User: The target is an ATPase AAA-type core domain-containing protein from a Flavobacteriia bacterium.

Target sequence: MSRNPWKGALLVCGEPGTGKSRWIREEAQATKSRIFRWNARVDRSLRDGREKLHQQVRSKEGLFVWIEGADDLTQEAQAFLRRILETASSNVTCALEVRELWKMSSPILSRCTIVSMKSDKSFRSEKNLQKANSLGLISSSTSNLVPKLEDLPALRKSACDPYKLIDNFLEINARNNSISKSTMRSIKMIGAGSSPWIQLASILARQETIIQDSP

Starting minibinder: SLAMRRLLRELARFYAYVFGDDIPNGKVPYEDARAFLVAFFSRPVSDDILALFVKYIREVLAQ

Predicted complex (target, then binder):
Amino acid sequence: MSRNPWKGALLVCGEPGTGKSRWIREEAQATKSRIFRWNARVDRSLRDGREKLHQQVRSKEGLFVWIEGADDLTQEAQAFLRRILETASSNVTCALEVRELWKMSSPILSRCTIVSMKSDKSFRSEKNLQKANSLGLISSSTSNLVPKLEDLPALRKSACDPYKLIDNFLEINARNNSISKSTMRSIKMIGAGSSPWIQLASILARQETIIQDSP
Amino acid sequence: SLAMRRLLRELARFYAYVFGDDIPNGKVPYEDARAFLVAFFSRPVSDDILALFVKYIREVLAQ
Repeated sequence: MSRNPWKGALLVCGEPGTGKSRWIREEAQATKSRIFRWNARVDRSLRDGREKLHQQVRSKEGLFVWIEGADDLTQEAQAFLRRILETASSNVTCALEVRELWKMSSPILSRCTIVSMKSDKSFRSEKNLQKANSLGLISSSTSNLVPKLEDLPALRKSACDPYKLIDNFLEINARNNSISKSTMRSIKMIGAGSSPWIQLASILARQETIIQDSP
Repeated sequence: SLAMRRLLRELARFYAYVFGDDIPNGKVPYEDARAFLVAFFSRPVSDDILALFVKYIREVLAQ
């Protein structure tokens, strides 16, 4: 008897070629679910997809509703997608495939379990790569490092990739289903041009303060 | 309020700890400081709150 362990919504993020599509297909196969795929990159307003998505999320059989390029959806289409996520039957898993997590609206992010596909170049910019090369920090792995506030000065001086540190933070907190609204807003602010170091420091300061105030 | 001032002092200590080496001569970048507070409070902050926060950062850096 197959069971859908991903009841609700998944958000699979990562660079092209990191295995997002393969992961989604394998997960659907493991739960013996059919796949309904919609390419939002060619239907950014969901003009053609709205009725079909609405019908598919009512499935009484196991189904993965796979929305490719969900980060290209307009804000209006994301508002509609939020309703789809809210009304999906227990047999349906909505899988949002995205490249740029910060383009997704906060209401959608708060309803998703986030699966981050690892990449050596995820969230890196050419400027961060130039800094890392000058220090020879390629052997210094940040792939599993989840930072604490007190670690940030040393991590900044060693030119660690702050986008990778944020990804690690998100991955751990997504697994624990504990990504806060303030964290989602910070991701949105990074997409609007705010420094990832500033946002990360603020997120961690909030955790230190909340932990001190809450037993 | 007193509680807000205590919180801003604690936040200024955190900010100075993390970013102090990048703040020459106490020239705190106001936009970075604002972004920090907006992220922390999850809402816009007044210019008065921002100015007080920056003042506290400068005080920590002067120690």

All structures and binding effects here are computed, not measured. What does Phe19Val do to the binder?

Expert: Predicted affinity falls sharply with Phe19Val. Phe19, in the binder's first helix, rests against the target's Arg156, Trp197, Ile198 and Ala201, and with valine there is no reliable placement of the binder. The small branched side chain probably cannot fill this largely hydrophobic site as the ring does.

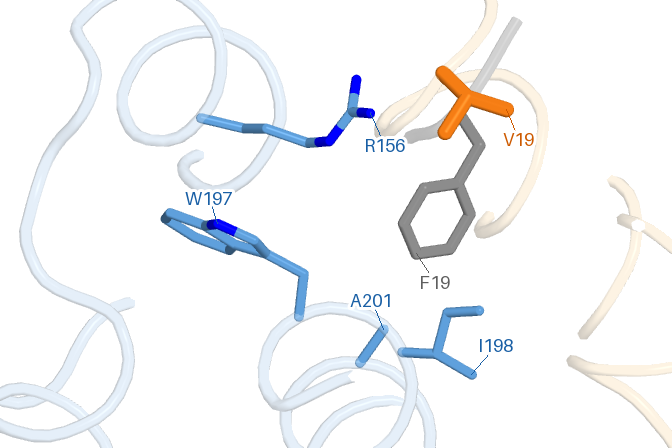
Phe19Val, with the old side chain in gray, the new one in orange, and target residues Arg156, Trp197, Ile198 and Ala201 in blue. Only one of the repeated predictions is pictured each time, with dashes for its possible hydrogen bonds; the text goes by what most predictions agree on, which may be fewer bonds.

User: What about Val18Tyr+Ser42Gln?

Expert: This mutant comes out far behind the start in the prediction. Binder Val18, in the first helix, touches target Leu149 and Leu152, while Ser42, in a binder loop, hydrogen-bonds to target Arg185. The mutant finds no convincing docking. Tyrosine may crowd the leucines, but either mutation could be responsible.

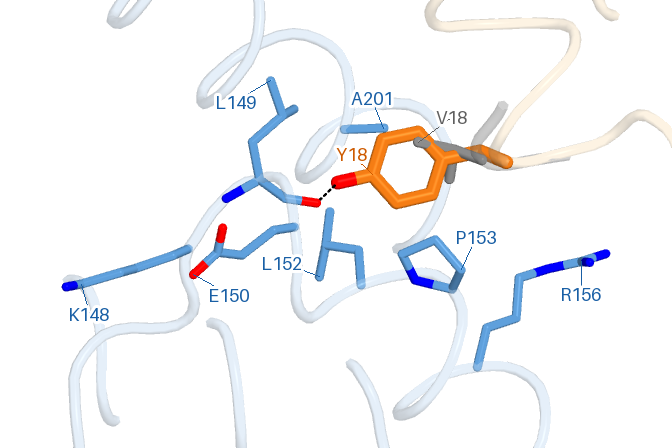
Val18Tyr among target residues including Leu149, Leu152 and Arg156.

User: And Ala35Asp?

Expert: Predicted affinity rises, making Ala35Asp the running best. In the binder's second helix, alanine only grazes target Ser194, Ile198 and Gln199. Aspartate hydrogen-bonds to Ser194 and lies against target Met189, which binder Val38 now reaches too. A carboxylate is a good partner for a serine hydroxyl, which plausibly explains the gain.

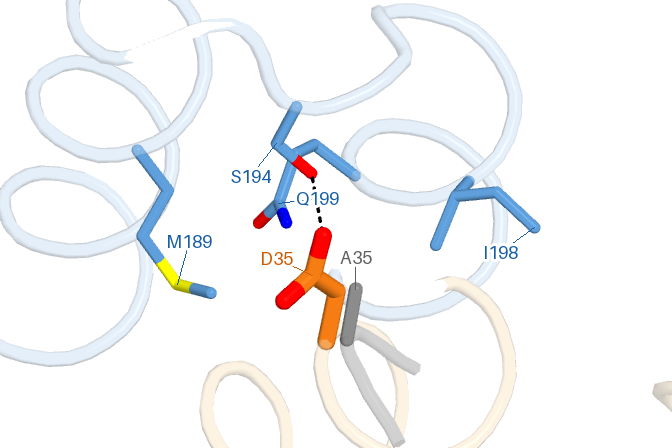
Ala35Asp beside target Met189, Ser194, Ile198 and Gln199.

User: With Asp35 kept, how does Val18Leu+Phe40Tyr fare?

Expert: The pair is predicted to be very harmful. Phe40, in the binder's second helix, lies against target Ala205, Arg206 and Thr209, and binder Val18 meets the target's leucines. No dependable complex emerges for the mutant. Both mutations add bulk, so either site may be short of room.

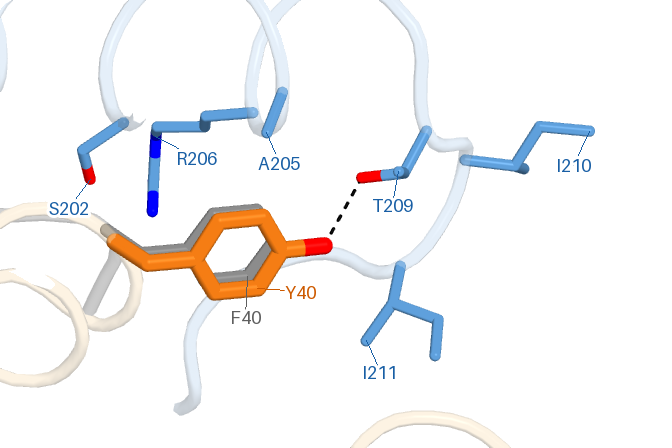
Phe40Tyr with nearby target residues, including Ala205, Arg206 and Thr209.

User: What happens with Tyr15Phe+Asp32Pro?

Expert: Predicted affinity falls. Binder positions 15 and 32, in the first and second helices, touch target Ile198 both before and after, so the contacts do not explain the loss. Proline lacks a backbone amide hydrogen and may unsettle its helix, though the missing tyrosine hydroxyl could also matter.

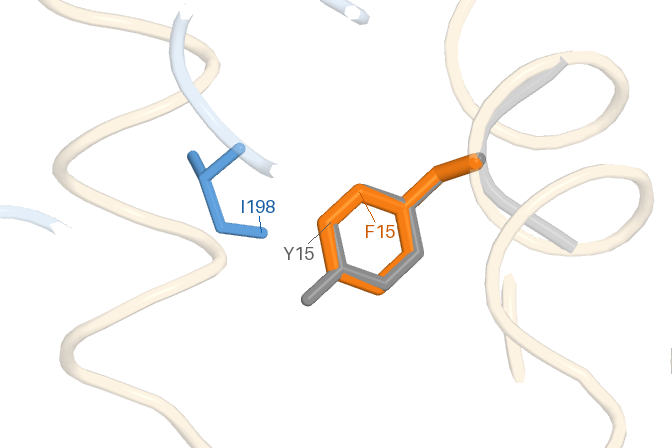
Tyr15Phe near target Ile198, with the old binder overlaid on the new pose.

User: How about Tyr17His+Ala39Gly?

Expert: Tyr17His+Ala39Gly comes out ahead in the prediction, and both mutations join the running best. In the binder's first helix, His17 keeps tyrosine's hydrogen bond to the target's Glu150 backbone and its contact with Pro153, but no longer packs against Glu150. In the second helix, Ala39 only brushes the target, whereas the Gly39 backbone hydrogen-bonds to target Ser186.

Binder Asp35 also gains a backbone hydrogen bond with target Gln199, while those with target Ser202 and Arg185 disappear. Removing a methyl group may let the helix settle differently, but this mutant cannot separate the two effects.

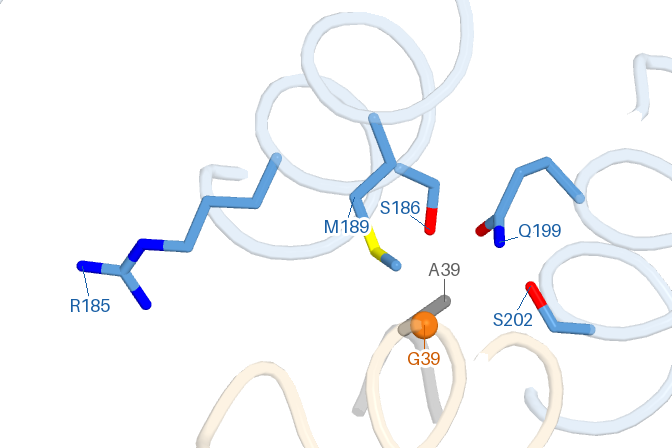
Ala39Gly facing target Arg185, Ser186, Met189, Gln199 and Ser202.

User: What does Leu7Tyr+Phe40Leu do?

Expert: It is predicted to be harmful. Position 7, in the binder's first helix, hardly reaches the target with either side chain. Binder Leu40 retains target Ala205 and Arg206 but loses Thr209 and Ile211. The binder shifts, and its His17 and Val18 lose their hold on target Glu150 and Leu149, respectively. Leucine may be too short to replace the ring.

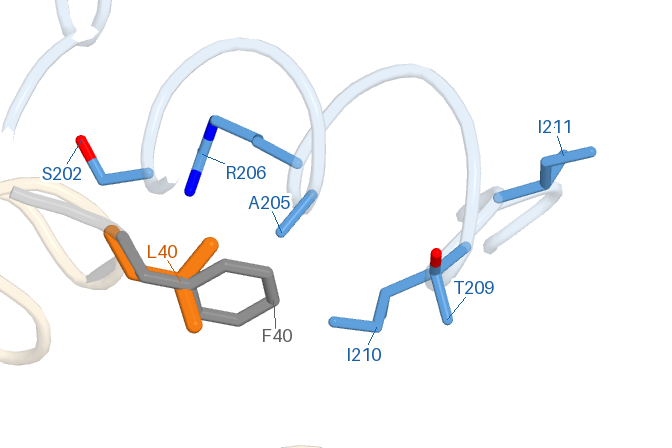
Phe40Leu and target residues including Ala205, Arg206, Thr209 and Ile211.

User: And Val18Phe+Asp35Val?

Expert: Predicted affinity falls steeply, and the binding mode becomes uncertain. Valine cannot make binder Asp35's side-chain hydrogen bond to target Ser194, and phenylalanine may overfill the space beside target Leu149 and Leu152. Either could account for the drop.

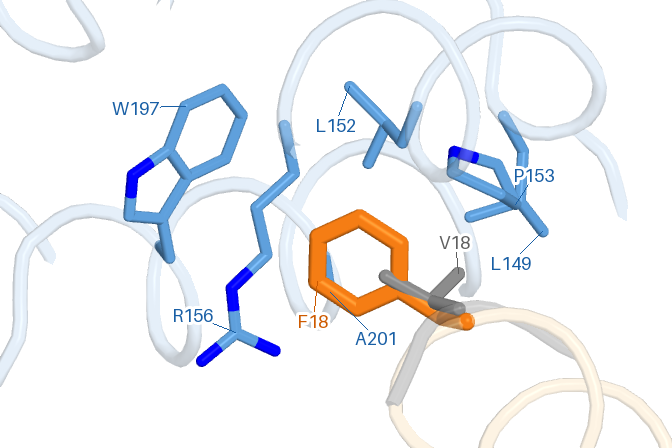
Val18Phe near target residues including Leu149, Leu152 and Trp197.

User: What is the effect of Phe14Lys+Glu31Lys?

Expert: Phe14Lys+Glu31Lys is predicted to be helpful and becomes the running best. In the binder's first helix, Phe14 touches target Leu149, Ala205 and Glu208, while lysine keeps only Leu149. In the second, Glu31 has no lasting contact, and lysine just skims target Gly193 and Ser194. Binder Ser42 regains its backbone hydrogen bond with target Arg185, but binder Gly39 and Phe40 lose target Ser186 and Ile211, respectively.

These contacts do not readily explain the gain. The binder's more positive charge might contribute, and neither lysine can be credited alone.

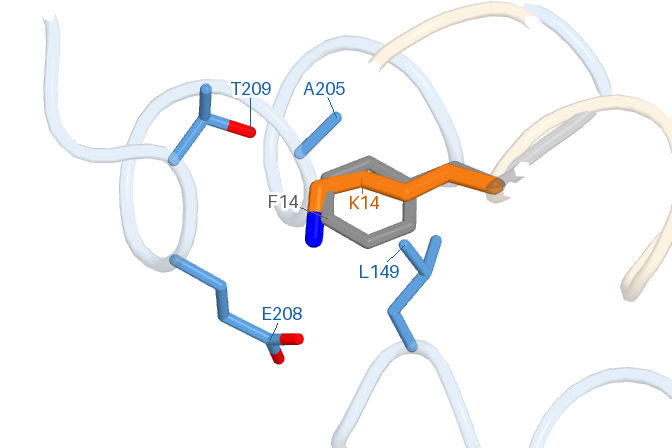
Phe14Lys alongside target Leu149, Ala205, Glu208 and Thr209.

User: With both lysines in place, what about Phe19Ser+Asp32Leu?

Expert: That mutant comes out far behind in the prediction, with no trustworthy bound structure. Small, polar serine probably leaves the site around target Trp197 and Ile198 unfilled. Replacing binder Asp32, which also touches Ile198, may add to the loss.

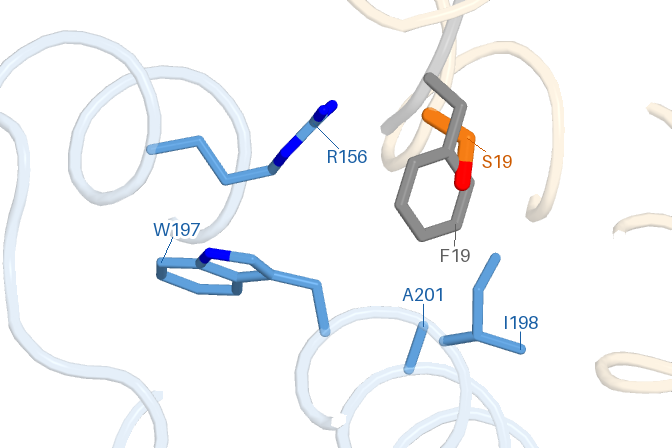
Phe19Ser laid onto the earlier design's pose, with target Arg156, Trp197, Ile198 and Ala201.

User: And Lys14Gly+Phe19Gly?

Expert: Predicted affinity falls a long way. The side chains that meet target Leu149 and the Trp197 site are gone, and the binder cannot be placed with confidence. Two flexible glycines may also destabilize its first helix.

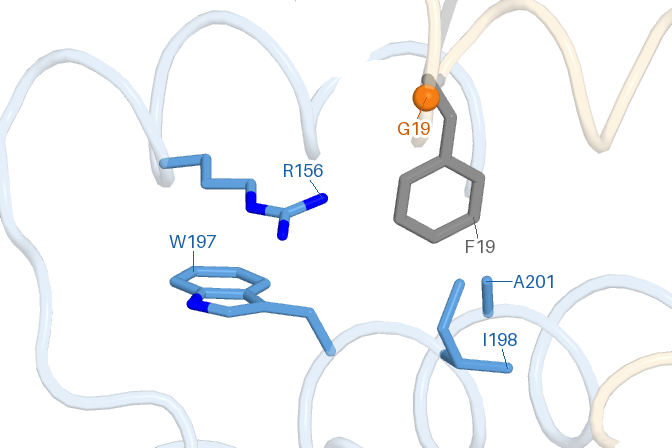
Phe19Gly opposite target Arg156, Trp197, Ile198 and Ala201.

User: How does Asp32Leu+Phe40Gln compare?

Expert: It is predicted to be strongly harmful. In the running best, Asp32 meets target Ile198, and Phe40 covers target Ala205, Arg206 and Thr209. The mutant has no well-defined docking. Polar glutamine is probably a poor substitute for a flat hydrophobic ring, although the leucine may share the blame.

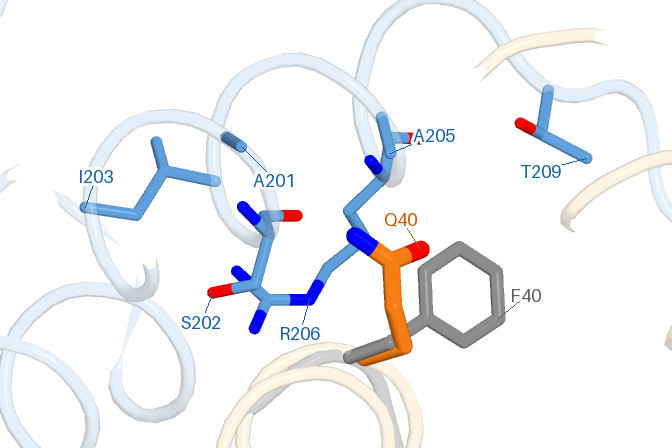
Phe40Gln superimposed on the earlier design's pose, near target residues including Ala205, Arg206 and Thr209.

User: What if His17Tyr restores the tyrosine?

Expert: His17Tyr is predicted to be harmless, leaving things about level, so the running best keeps histidine. Both residues hydrogen-bond to the target's Glu150 backbone and touch its Pro153, and tyrosine's extra packing against Glu150 brings no evident benefit. This suggests that Ala39Gly drives the gain in Tyr17His+Ala39Gly, though the background now differs.

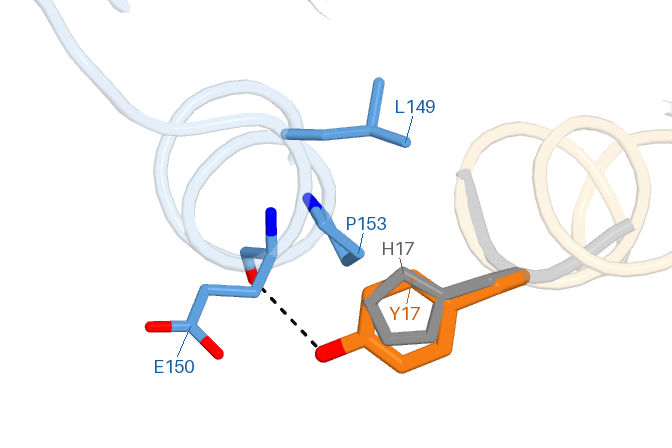
His17Tyr next to target Leu149, Glu150 and Pro153.

User: What about Leu11Phe+Asp32Asn?

Expert: Predicted affinity falls sharply. In the binder's first helix, Leu11 makes only glancing contact with target Ala205 and Thr209, while phenylalanine rests against Thr209. Binder Asn32 touches target Ile198 just as aspartate does. The contacts leave the drop unexplained, although the added bulk or the lost charge could matter.

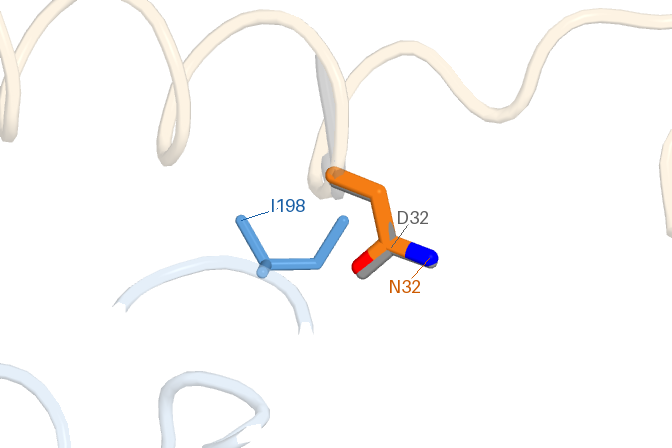
Asp32Asn beside target Ile198.

User: And Asp35Phe on its own?

Expert: Asp35Phe comes out behind in the prediction. The ring spreads across target Met189, Ala192, Gly193 and Ser194, and the backbone hydrogen bond with Gln199 survives, but the hydrogen bond to Ser194 is lost. Elsewhere, contacts are both gained and lost. A polar partner for that serine seems to be worth more than broader packing.

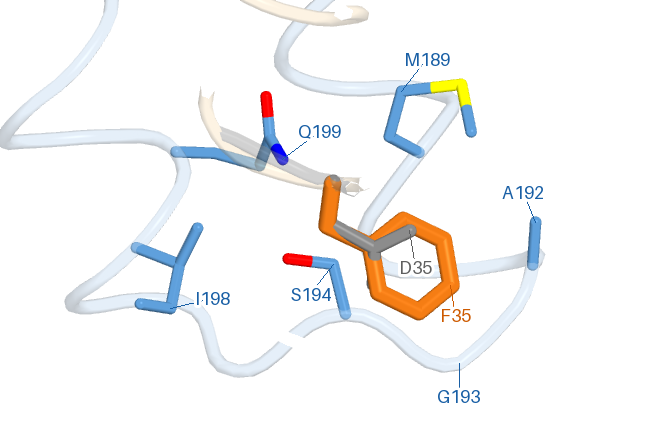
Asp35Phe with target residues including Met189, Ala192, Gly193 and Ser194, the old binder overlaid on the new pose.

User: How does Val18Phe+Phe36Ile do?

Expert: The combination is predicted to be very harmful. Phe36, in the binder's second helix, lies over target Ala201, Ser202 and Ala205, and the mutant yields no credible complex. Isoleucine may cover those small residues poorly, but a ring at binder position 18 could be enough to cause the loss.

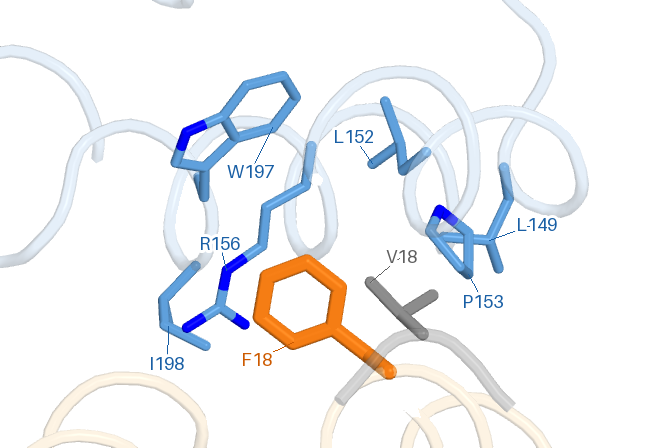
Val18Phe amid target residues including Leu149, Leu152, Arg156 and Ile198.

User: What does Phe19Val+Phe36Tyr do?

Expert: It comes out far behind in the prediction. Binder Val19 scarcely reaches target Arg156 and Ile198 and loses Trp197 and Ala201. Binder Tyr36 keeps target Ala201 and Ser202 while trading Ala205 for Ile198, and binder Val18 picks up Ala201. Since Phe19Val alone sharply lowers the start's predicted affinity, it is the likelier cause.

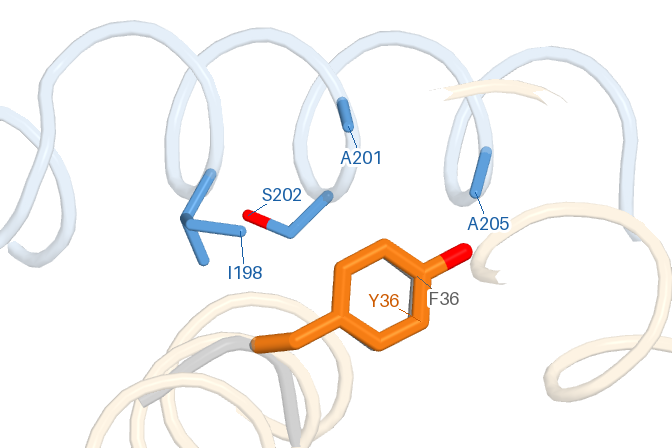
Phe36Tyr against target Ile198, Ala201, Ser202 and Ala205.

User: Which design is best overall?

Expert: The one carrying Phe14Lys+Tyr17His+Glu31Lys+Ala35Asp+Ala39Gly. It comes out far ahead of the start in the prediction, and its interface is modelled with confidence.

Its sequence is: SLAMRRLLRELARKYAHVFGDDIPNGKVPYKDARDFLVGFFSRPVSDDILALFVKYIREVLAQ

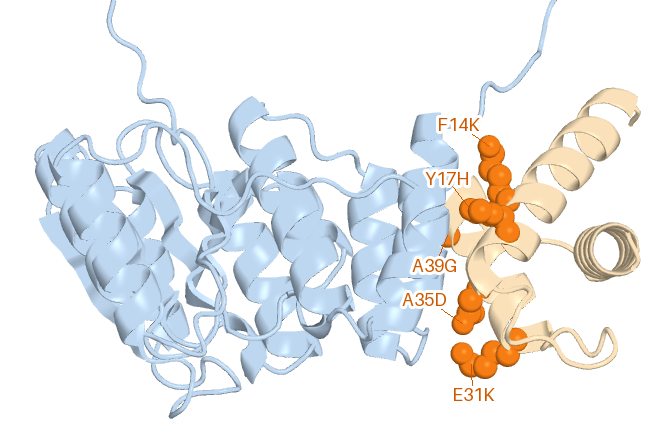
The whole final complex, with the target in pale blue, the binder in pale orange and side chains that differ from the start as orange spheres.

User: What does this target want from a binder?

Expert: The predictions favor a hydrophobic core shared between two binder helices. The clearest requirement is Phe19, whose ring fills the site at target Trp197, Ile198 and Ala201. They also favor a compact Val18 against target Leu149 and Leu152, and Phe36 and Phe40 along the target's stretch from Ala201 to Thr209, although that evidence comes from double mutants.

Around this core, the predictions favor aspartate at binder position 35, hydrogen-bonded to target Ser194, and probably glycine at 39. Histidine and tyrosine serve about equally at 17, and lysines at 14 and 31 help as a pair. In a binder loop, Asp21 and Asp22 form modelled salt bridges with target Lys157 and Arg156, respectively, though no mutant tests them.

The changes to avoid in the binder, by these predictions, are a smaller residue at 19 and a hydrophobic one at 35. With less certainty, the same goes for enlarging Val18 or replacing Asp32, Phe36 or Phe40.